The target is the pyridoxal phosphate homeostasis protein from Giardia: MSTVAGALRDIRAGLGHAKLIAVSKTKPVEAILEAYAAGQRLFGENYVQELVKKAEAVQGVASDIEWHFIGHLQTNKARDVAFIPNCVVQTVDSDRLARRLSELRPDELGPLRVMIQINISGELTKSGCTVEDAIELAQLISALPRLRLIGLMTIGAPDASEYSFRALVDARNVIEQAVKLEEKLELSMGMSSDYQLAVKMGADYVRVGSAIFGERTYSQQKGQLQNSDE

The starting design is an 85-residue minibinder: SYFEALDGDLSPEERKRRMIALAAEILDLLAALGARKAKAGGEDAADLEETIEAAEELLRQALKGRPNREQIEMFERLKRRYLGE

Predicted complex (target, then binder):
């Protein structure tokens, strides 16, 4: 039987001290609440408006969810994310985005936790910044009053998981030597196909979606259409 | 330049800052090499793997503050070839 609760139990068995982020992009609120009922508290979302709607929808019944924004965050959307009380933005890769998030974060919510996304893959996509840029960005974030740098994130290179994870570990070492930080940087790396290796190599967070939610059909009209073309 | 760290003219703190900067550049070089290896086949992938291994050894030596002149010369050649400088 492939239940959300069963999938969570199986994945958690291999995580050691690492935390599971259940990637819920494109899934209905019912899927989030099913995972929540099974004890899941960390959820990953890729799209700002979807995250905002979900956070509002579950506020009354699951207010202790910690939301991780793991998609590309356009600076003009930064306000919506900065106002989510229990949120981590894992995808900060520019000075402009960092400054905007700090400017917008309400004081009463405390510092917004952020991670710097490192482009370890070398791909032409511009997701993430270089290690050289990350050193400067870490210095900037450490000086911004309403942000708290808690870690580094990478998506990594296709078919090169071990290389990618080693590169992020090395990037942490370099950044921590270059910048005096108040806390050790945690690592967000590893996804459905390679999270076991990521944990072995020191991941603090893994991001798993399809292995938890993937092929289930939900009774909502859109959910059924989502799975009908298998 | 990174060669200045070899010549002994720098304070220990300035040498360390230079080695950390070198390590950051090596990590960015390794990302570029990895992307090329992922697209390469056969002999080209094997040649890139040897280059990656040499760059990884240089990274280890830079973090210990002990790269040698040949390693820094290799880094400068690889930087020009793969990073466009």
């Amino acid at each position: 039987m492939s239940t959300v609760a069963g999938a969570l139990r199986d994945i958690r068995a291999g995580l050691g001290h690492a935390k599971l982020i259940a990637v819920s992009k494109t899934k209905p609120v019912e899927a989030i609440l099913e995972a929540y009922a099974a004890g899941q508290r960390l959820f990953g979302e890729n799209y700002v408006q979807e995250l905002v709607k979900k956070a509002e929808a579950v506020q009354g019944v699951a207010s202790d969810i910690e939301w991780h924004f793991i998609g590309h965050l356009q600076t003009n959307k930064a306000r919506d994310v900065a106002f989510i009380p229990n949120c981590v933005v894992q995808t900060v890769d520019s000075d402009r985005l960092a400054r905007r998030l700090s400017e917008l974060r309400p004081d009463e919510l405390g510092p917004l936790r952020v991670m710097i996304q490192i482009n370890i893959s070398g791909e032409l996509t511009k997701s993430g910044c270089t290690v050289e840029d990350a050193i400067e960005l870490a210095q900037l974030i450490s000086a911004l009053p309403r942000l708290r740098l808690i870690g580094l994130m990478t998506i990594g290179a296709p078919d090169a998981s071990e290389y990618s994870f080693r590169a992020l570990v090395d990037a942490r070492n370099v950044i921590e030597q270059a910048v005096k930080l108040e806390e050790k940087l945690e690592l967000s790396m590893g996804m459905s196909s390679d999270y076991q290796l990521a944990v072995k190599m020191g991941a603090d967070y893994v991001r798993v979606g399809s292995a938890i939610f993937g092929e289930r059909t939900y009774s909502q009209q859109k959910g059924q259409l989502q799975n009908s073309d298998e | 330049s990174y060669f200045e760290a070899l010549d002994g003219d720098l304070s220990p703190e300035e040498r360390k800052r230079r080695m950390i900067a070198l390590a950051a550049e090596i990590l960015d070089l390794l990302a570029a090499l990895g992307a090329r290896k992922a697209k390469a086949g056969g002999e080209d992938a094997a040649d890139l793997e040897e280059t990656i291994e040499a760059a990884e050894e240089l990274l280890r030596q830079a973090l210990k503050g002990r790269p040698n002149r040949e390693q820094i010369e290799m880094f400068e050649r690889l930087k020009r070839r793969y990073l466009g400088e």

The site is a mostly helical patch of the target, where hydrophobic V131 and V174 lie among charged E132, R166 and D170, with aromatic Y163 nearby. Every target residue named here is numbered above 100, so lower numbers always belong to the binder.

At the start, the binder's helix 2 sets I20 against Q177 and A178, A24 against V131 and E132, and L27 against V131, D170 and V174. From helix 3, E56 forms a salt bridge with R166. All structures and binding effects here, however plausible, are computed rather than measured.

## Variant 1: I20K/A31E

Might I20K/A31E be expected to bind more poorly than the starting design?

Prediction: Yes, far more poorly. In helix 2, I20 rests on Q177 and A178, while A31 sits against the target's I120. With both swapped, the binder has no reliable modelled placement. Burying charges at these contacts is probably costly, though either swap could be responsible. The starting design remains the current lead.

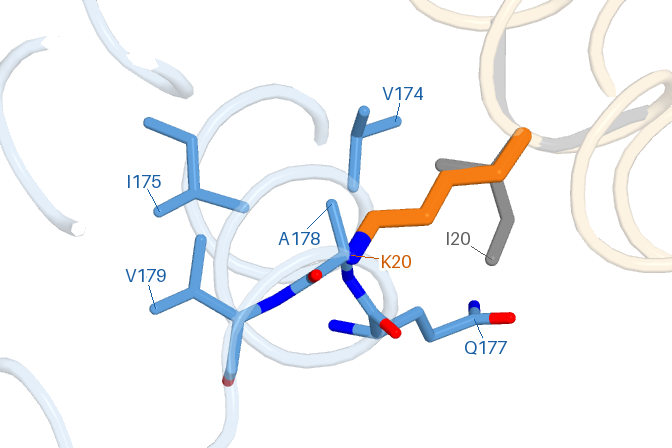
I20K overlaid on the earlier pose near V174, Q177 and A178, with the old side chain gray, the new one orange and target residues blue. Throughout, dashed lines are the polar contacts of just the one model drawn; the description keeps to bonds found in a majority of the models.

## Variant 2: L30W/L59R

Is the binder predicted to bind better with L30W/L59R?

Prediction: No, about the same. L30 in helix 2 offers Y163 only a backbone hydrogen bond, whereas tryptophan lies against Y163, R166 and A167. In helix 3, L59 grazes D170, and arginine makes a salt bridge with it. Meanwhile L27 loses its contact with V174, which may offset these additions. Neither swap is kept.

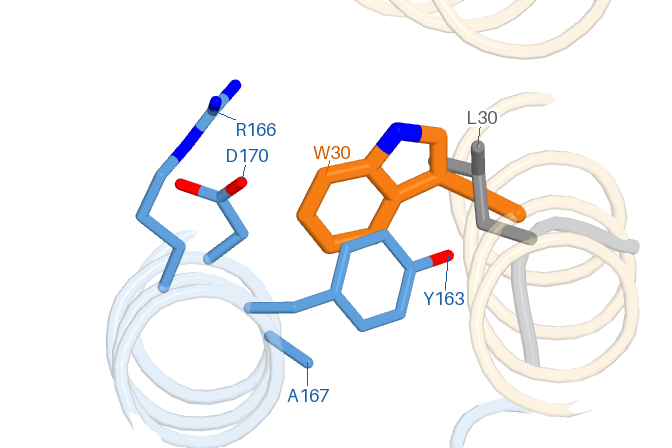
L30W beside the target's Y163, R166, A167 and D170.

## Variant 3: L63K

Is L63K a favourable change for predicted binding?

Prediction: No, it is strongly unfavourable. L63 in helix 3 only brushes N173, V174 and Q177, yet lysine here leaves no dependable binding mode. Such light contacts hardly explain so large a loss. Perhaps leucine shelters the hydrophobic surface around V174, or supports the binder's own fold. The swap is dropped.

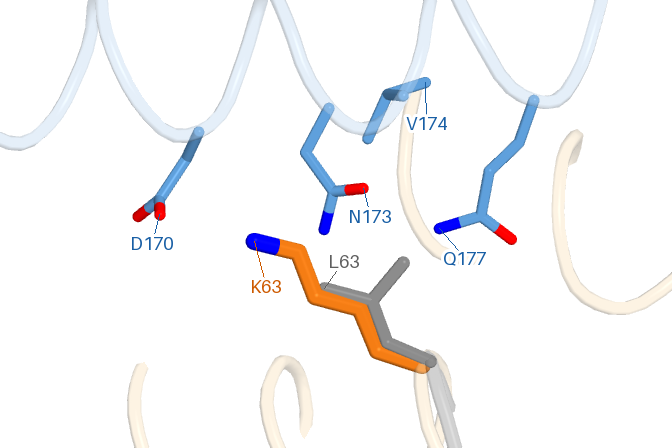
L63K overlaid on the earlier pose near the target's N173, V174 and Q177.

## Variant 4: A24E/L27V/L59Y

What net effect on binding is expected from A24E/L27V/L59Y?

Prediction: A large net loss. A24 and L27 both lie against V131 in the current lead, and L59 skims D170, but the variant's placement is uncertain. Glutamate could be repelled by E132, valine may fall short of leucine's contacts, and tyrosine adds bulk. These possibilities cannot be separated, and none of the swaps is kept.

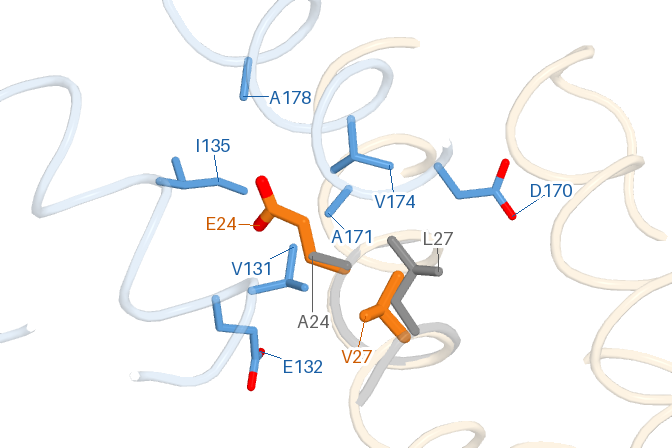
L27V and A24E overlaid on the earlier pose near the target's V131, E132, D170 and V174.

## Variant 5: K16Q/A23M

How does K16Q/A23M alter the modelled interaction?

Prediction: It is greatly diminished. Both helix 2 residues start with glancing contacts, K16 with Q177 and A23 with V174, and no convincing complex emerges after the swaps. Methionine may be too long for the space beside V174, although losing the lysine could also matter. The current lead stands.

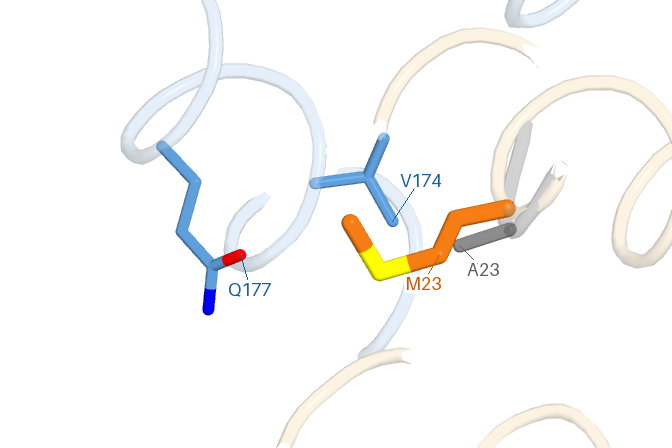
A23M beside the target's V174 and Q177.

## Variant 6: A24Y

Might A24Y be expected to weaken binding?

Prediction: Yes, much poorer binding is expected. Alanine's methyl group fits against V131 and E132, and tyrosine alone is enough to leave the binder without a well-defined position. The likely reason is that helix 2 runs too close to the target here to admit a ring. Alanine stays.

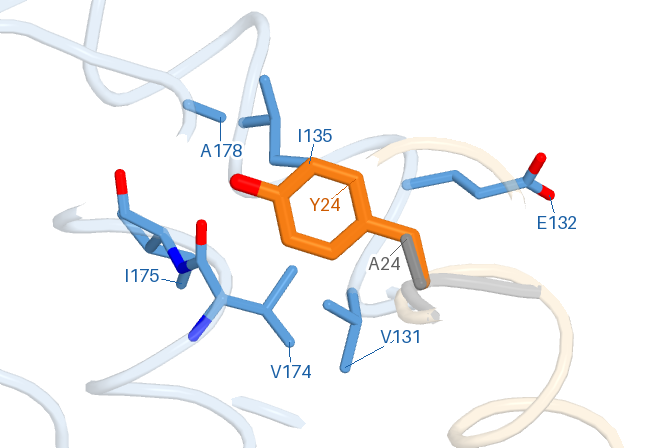
A24Y overlaid on the earlier pose near the target's V131, E132 and I135.

## Variant 7: D28S

Does D28S give better predicted binding?

Prediction: No, about the same. D28 in helix 2 leans on T130 and V131 and hydrogen bonds to the backbone of V131 and E132. Serine retains just a faint contact with E132. Aspartate also puts a negative charge near E132, so relief from that repulsion may balance the lost bonds. The swap is not carried forward.

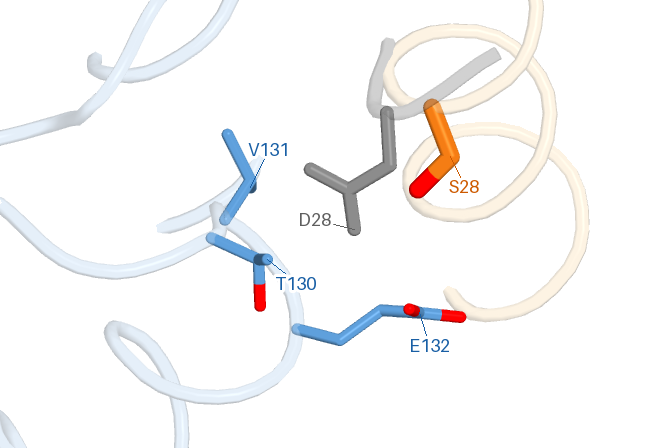
D28S beside the target's T130, V131 and E132.

## Variant 8: A24T/L27R

Would A24T/L27R be favourable for modelled binding?

Prediction: No, highly unfavourable. The nonpolar contacts of A24 and L27 around V131 give way to a complex too uncertain to interpret. Arginine could in principle pair with D170, but it would also bring charge between V131 and V174, while branched threonine may crowd position 24. Both are discarded.

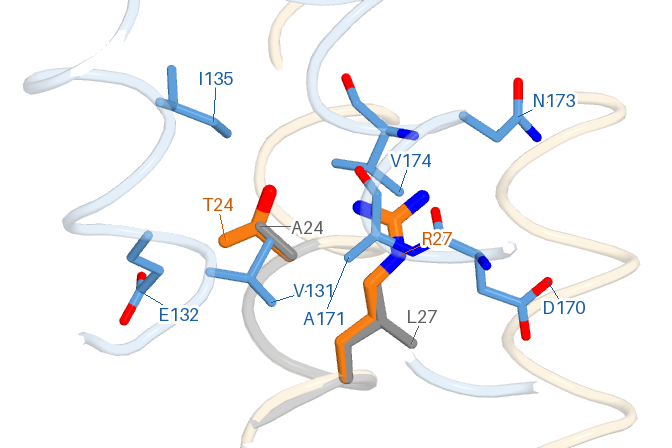
L27R and A24T overlaid on the earlier pose near the target's V131, E132, D170 and V174.

## Variant 9: A35H/K37H/I52Y

What is the computed net effect of A35H/K37H/I52Y?

Prediction: A net gain in binding. Neither K37 in helix 2 nor I52 in helix 3 has a lasting contact with the target. Now H37 rests on Y163 and hydrogen bonds to it, and Y52 lies against Y163 and R166. Rings suit such partners, since tyrosine and arginine both present flat surfaces. H35, in helix 2, loses alanine's light touch on S121.

The binder also shifts. K16 gains a hydrogen bond to the Q177 backbone, L63 settles onto V174, and E56 approaches the like-charged D170, while E25 leaves E132 and D28 leaves T130. Engaging Y163 plausibly drives the gain, but no swap is isolated. All three enter the current lead.

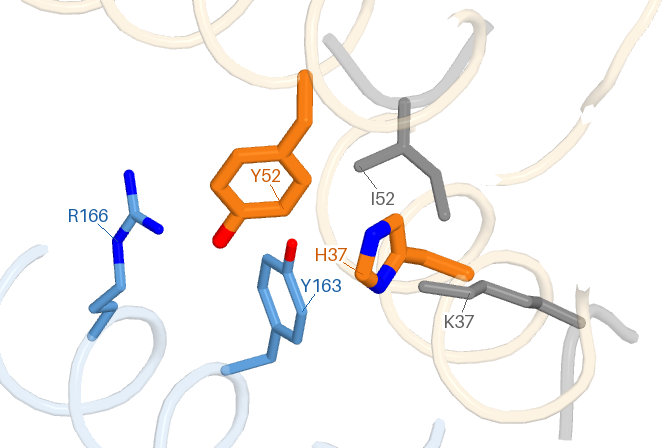
I52Y and K37H beside the target's Y163 and R166.

## Variant 10: L27E/L30V/Y52Q

Should we expect poorer binding from L27E/L30V/Y52Q?

Prediction: Yes, far poorer. In the current lead, L27 spans V131, D170 and V174, L30 just reaches D170, and Y52 covers Y163 and R166. The variant cannot be placed with any certainty. Glutamate seems ill suited to a hydrophobic spot beside an aspartate, and glutamine gives up the ring at Y163, but each swap's share is unknown. None is kept.

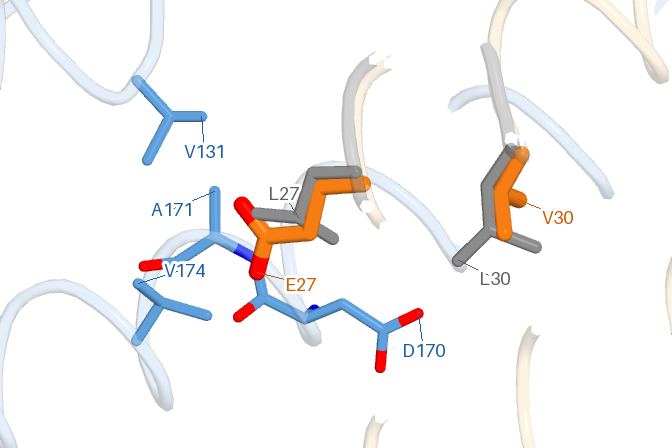
L27E and L30V overlaid on the earlier pose near the target's V131, D170, A171 and V174.

## Variant 11: L27W/E56W

Does predicted binding improve with L27W/E56W?

Prediction: No, it is much worse. The swaps replace the leucine between V131 and V174 and the glutamate paired with R166, and no trustworthy arrangement results. Tryptophan may overfill position 27, and losing the salt bridge may outweigh any relief of E56's repulsion from D170. The current lead is unchanged.

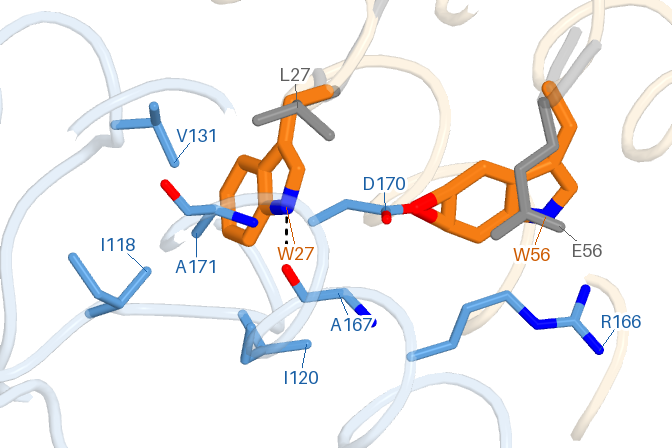
L27W and E56W near the target's I120, V131, R166 and D170.

## Variant 12: L63A

Is L63A expected to be a favourable swap?

Prediction: No, it is very unfavourable. L63 now sits against V174 and Q177, and trimming it to alanine leaves the binding mode unresolved. Since lysine also fares badly here, the position appears to need both size and hydrophobicity, whether for the interface or for the binder's fold. Leucine stays.

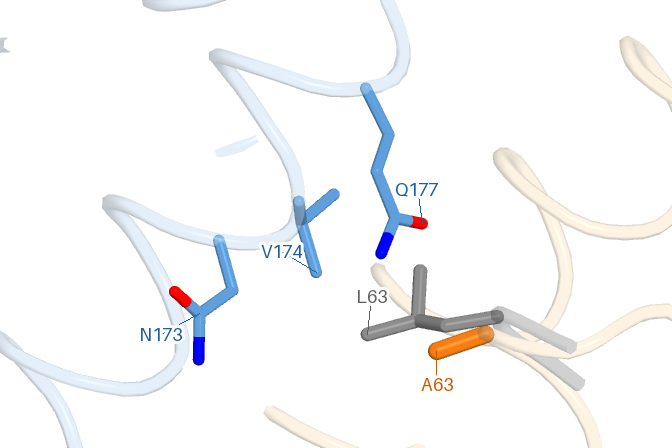
L63A beside the target's N173, V174 and Q177.

## Variant 13: P12E/H35V/Y52I

What net change in binding is computed for P12E/H35V/Y52I?

Prediction: A large net loss. Position 12 in helix 2 makes no consistent target contact either way, and V35 gains one with S121. I52 still meets Y163 but lacks tyrosine's contact with R166. Elsewhere, K16 loses its hydrogen bond to Q177, and E56 moves away from D170. Removing the ring is a reasonable suspect, though these modest changes do not fully explain the drop. The swaps are set aside.

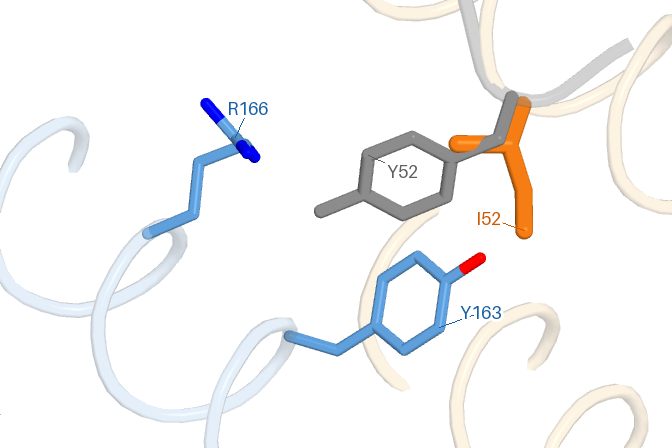
Y52I beside the target's Y163 and R166.

## Variant 14: L27I

How does L27I alter the predicted interaction?

Prediction: It is enhanced. Isoleucine keeps leucine's contacts with V131, D170 and V174 and adds A167 and A171. The two side chains are the same size, so branching nearer the backbone probably fits this surface better.

Around it, A24 gains contact with V131, and E25 returns near the like-charged E132. K16's hydrogen bond to Q177 disappears, as does the packing of I20 against Q177 and A23 against V174. As the only swap, L27I earns the credit and joins the current lead.

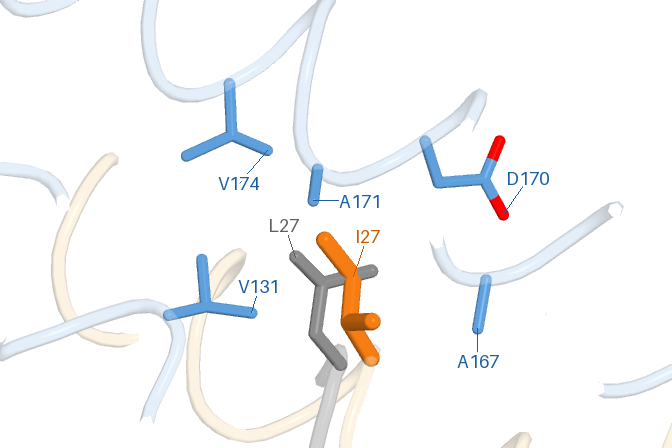
L27I among the target's V131, A167, D170, A171 and V174.

## Variant 15: A32V/L59K

Might A32V/L59K be expected to bind more poorly?

Prediction: No, it should bind better. L59 merely rests against D170, whereas lysine answers that charge with a salt bridge. In helix 2, V32 lightly touches G122, where alanine has no stable contact. I20 regains Q177, and D28 recovers T130 and its hydrogen bond to the V131 backbone.

The salt bridge is an appealing explanation, but arginine makes one in variant 2 with no net gain, so the surroundings or A32V may matter too. Both swaps are kept.

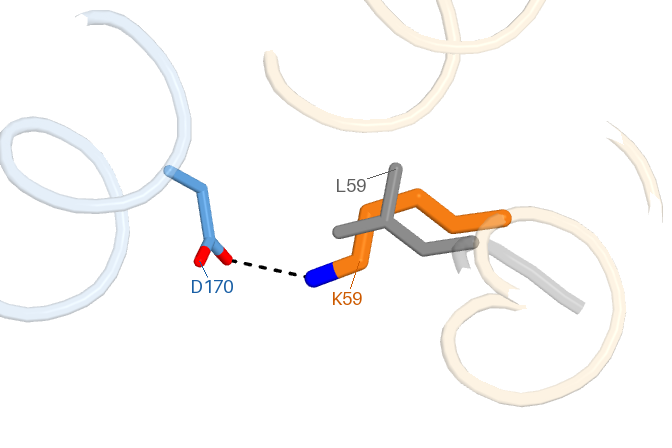
L59K beside the target's D170.

## The resulting design

The best design overall is variant 15: SYFEALDGDLSPEERKRRMIALAAEIIDLLAVLGHRHAKAGGEDAADLEETYEAAEELKRQALKGRPNREQIEMFERLKRRYLGE

It carries L27I/A32V/A35H/K37H/I52Y/L59K and is predicted to bind far better than the start, with a confidently modelled interface.

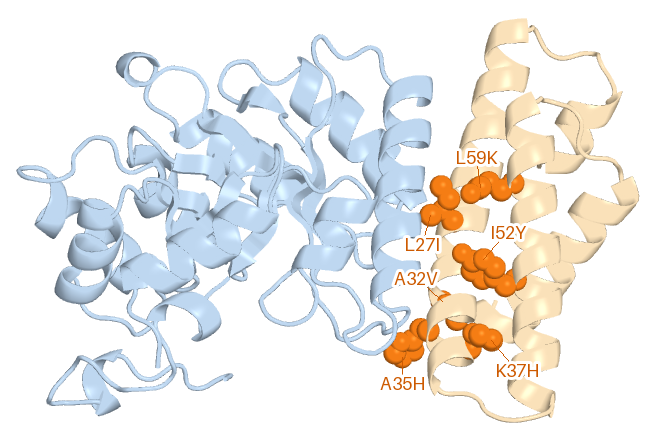
The whole final complex, with the target pale blue, the binder pale orange and side chains that differ from the start as orange spheres.

## What this target wants

The predictions favour a closely fitted hydrophobic centre over the target's V131 and V174: isoleucine at binder position 27, a small alanine at 24 and leucine at 63, flanked by I20 and A31. Around that centre, they favour rings at 37 and 52 against Y163, with Y52 hydrogen bonding to R166 in the final model, and a positive charge at 59 facing D170. These outer preferences are less certain because they come from combined swaps. Position 28 is more forgiving, accepting serine about as well as aspartate.

The clearest things to avoid are a bulky ring at 24 and a charged or very small residue at 63. Combined swaps also argue, more tentatively, against charge at 20, 24, 27 or 31, extra bulk at 23, a change of size at 27, and giving up the tyrosine at 52.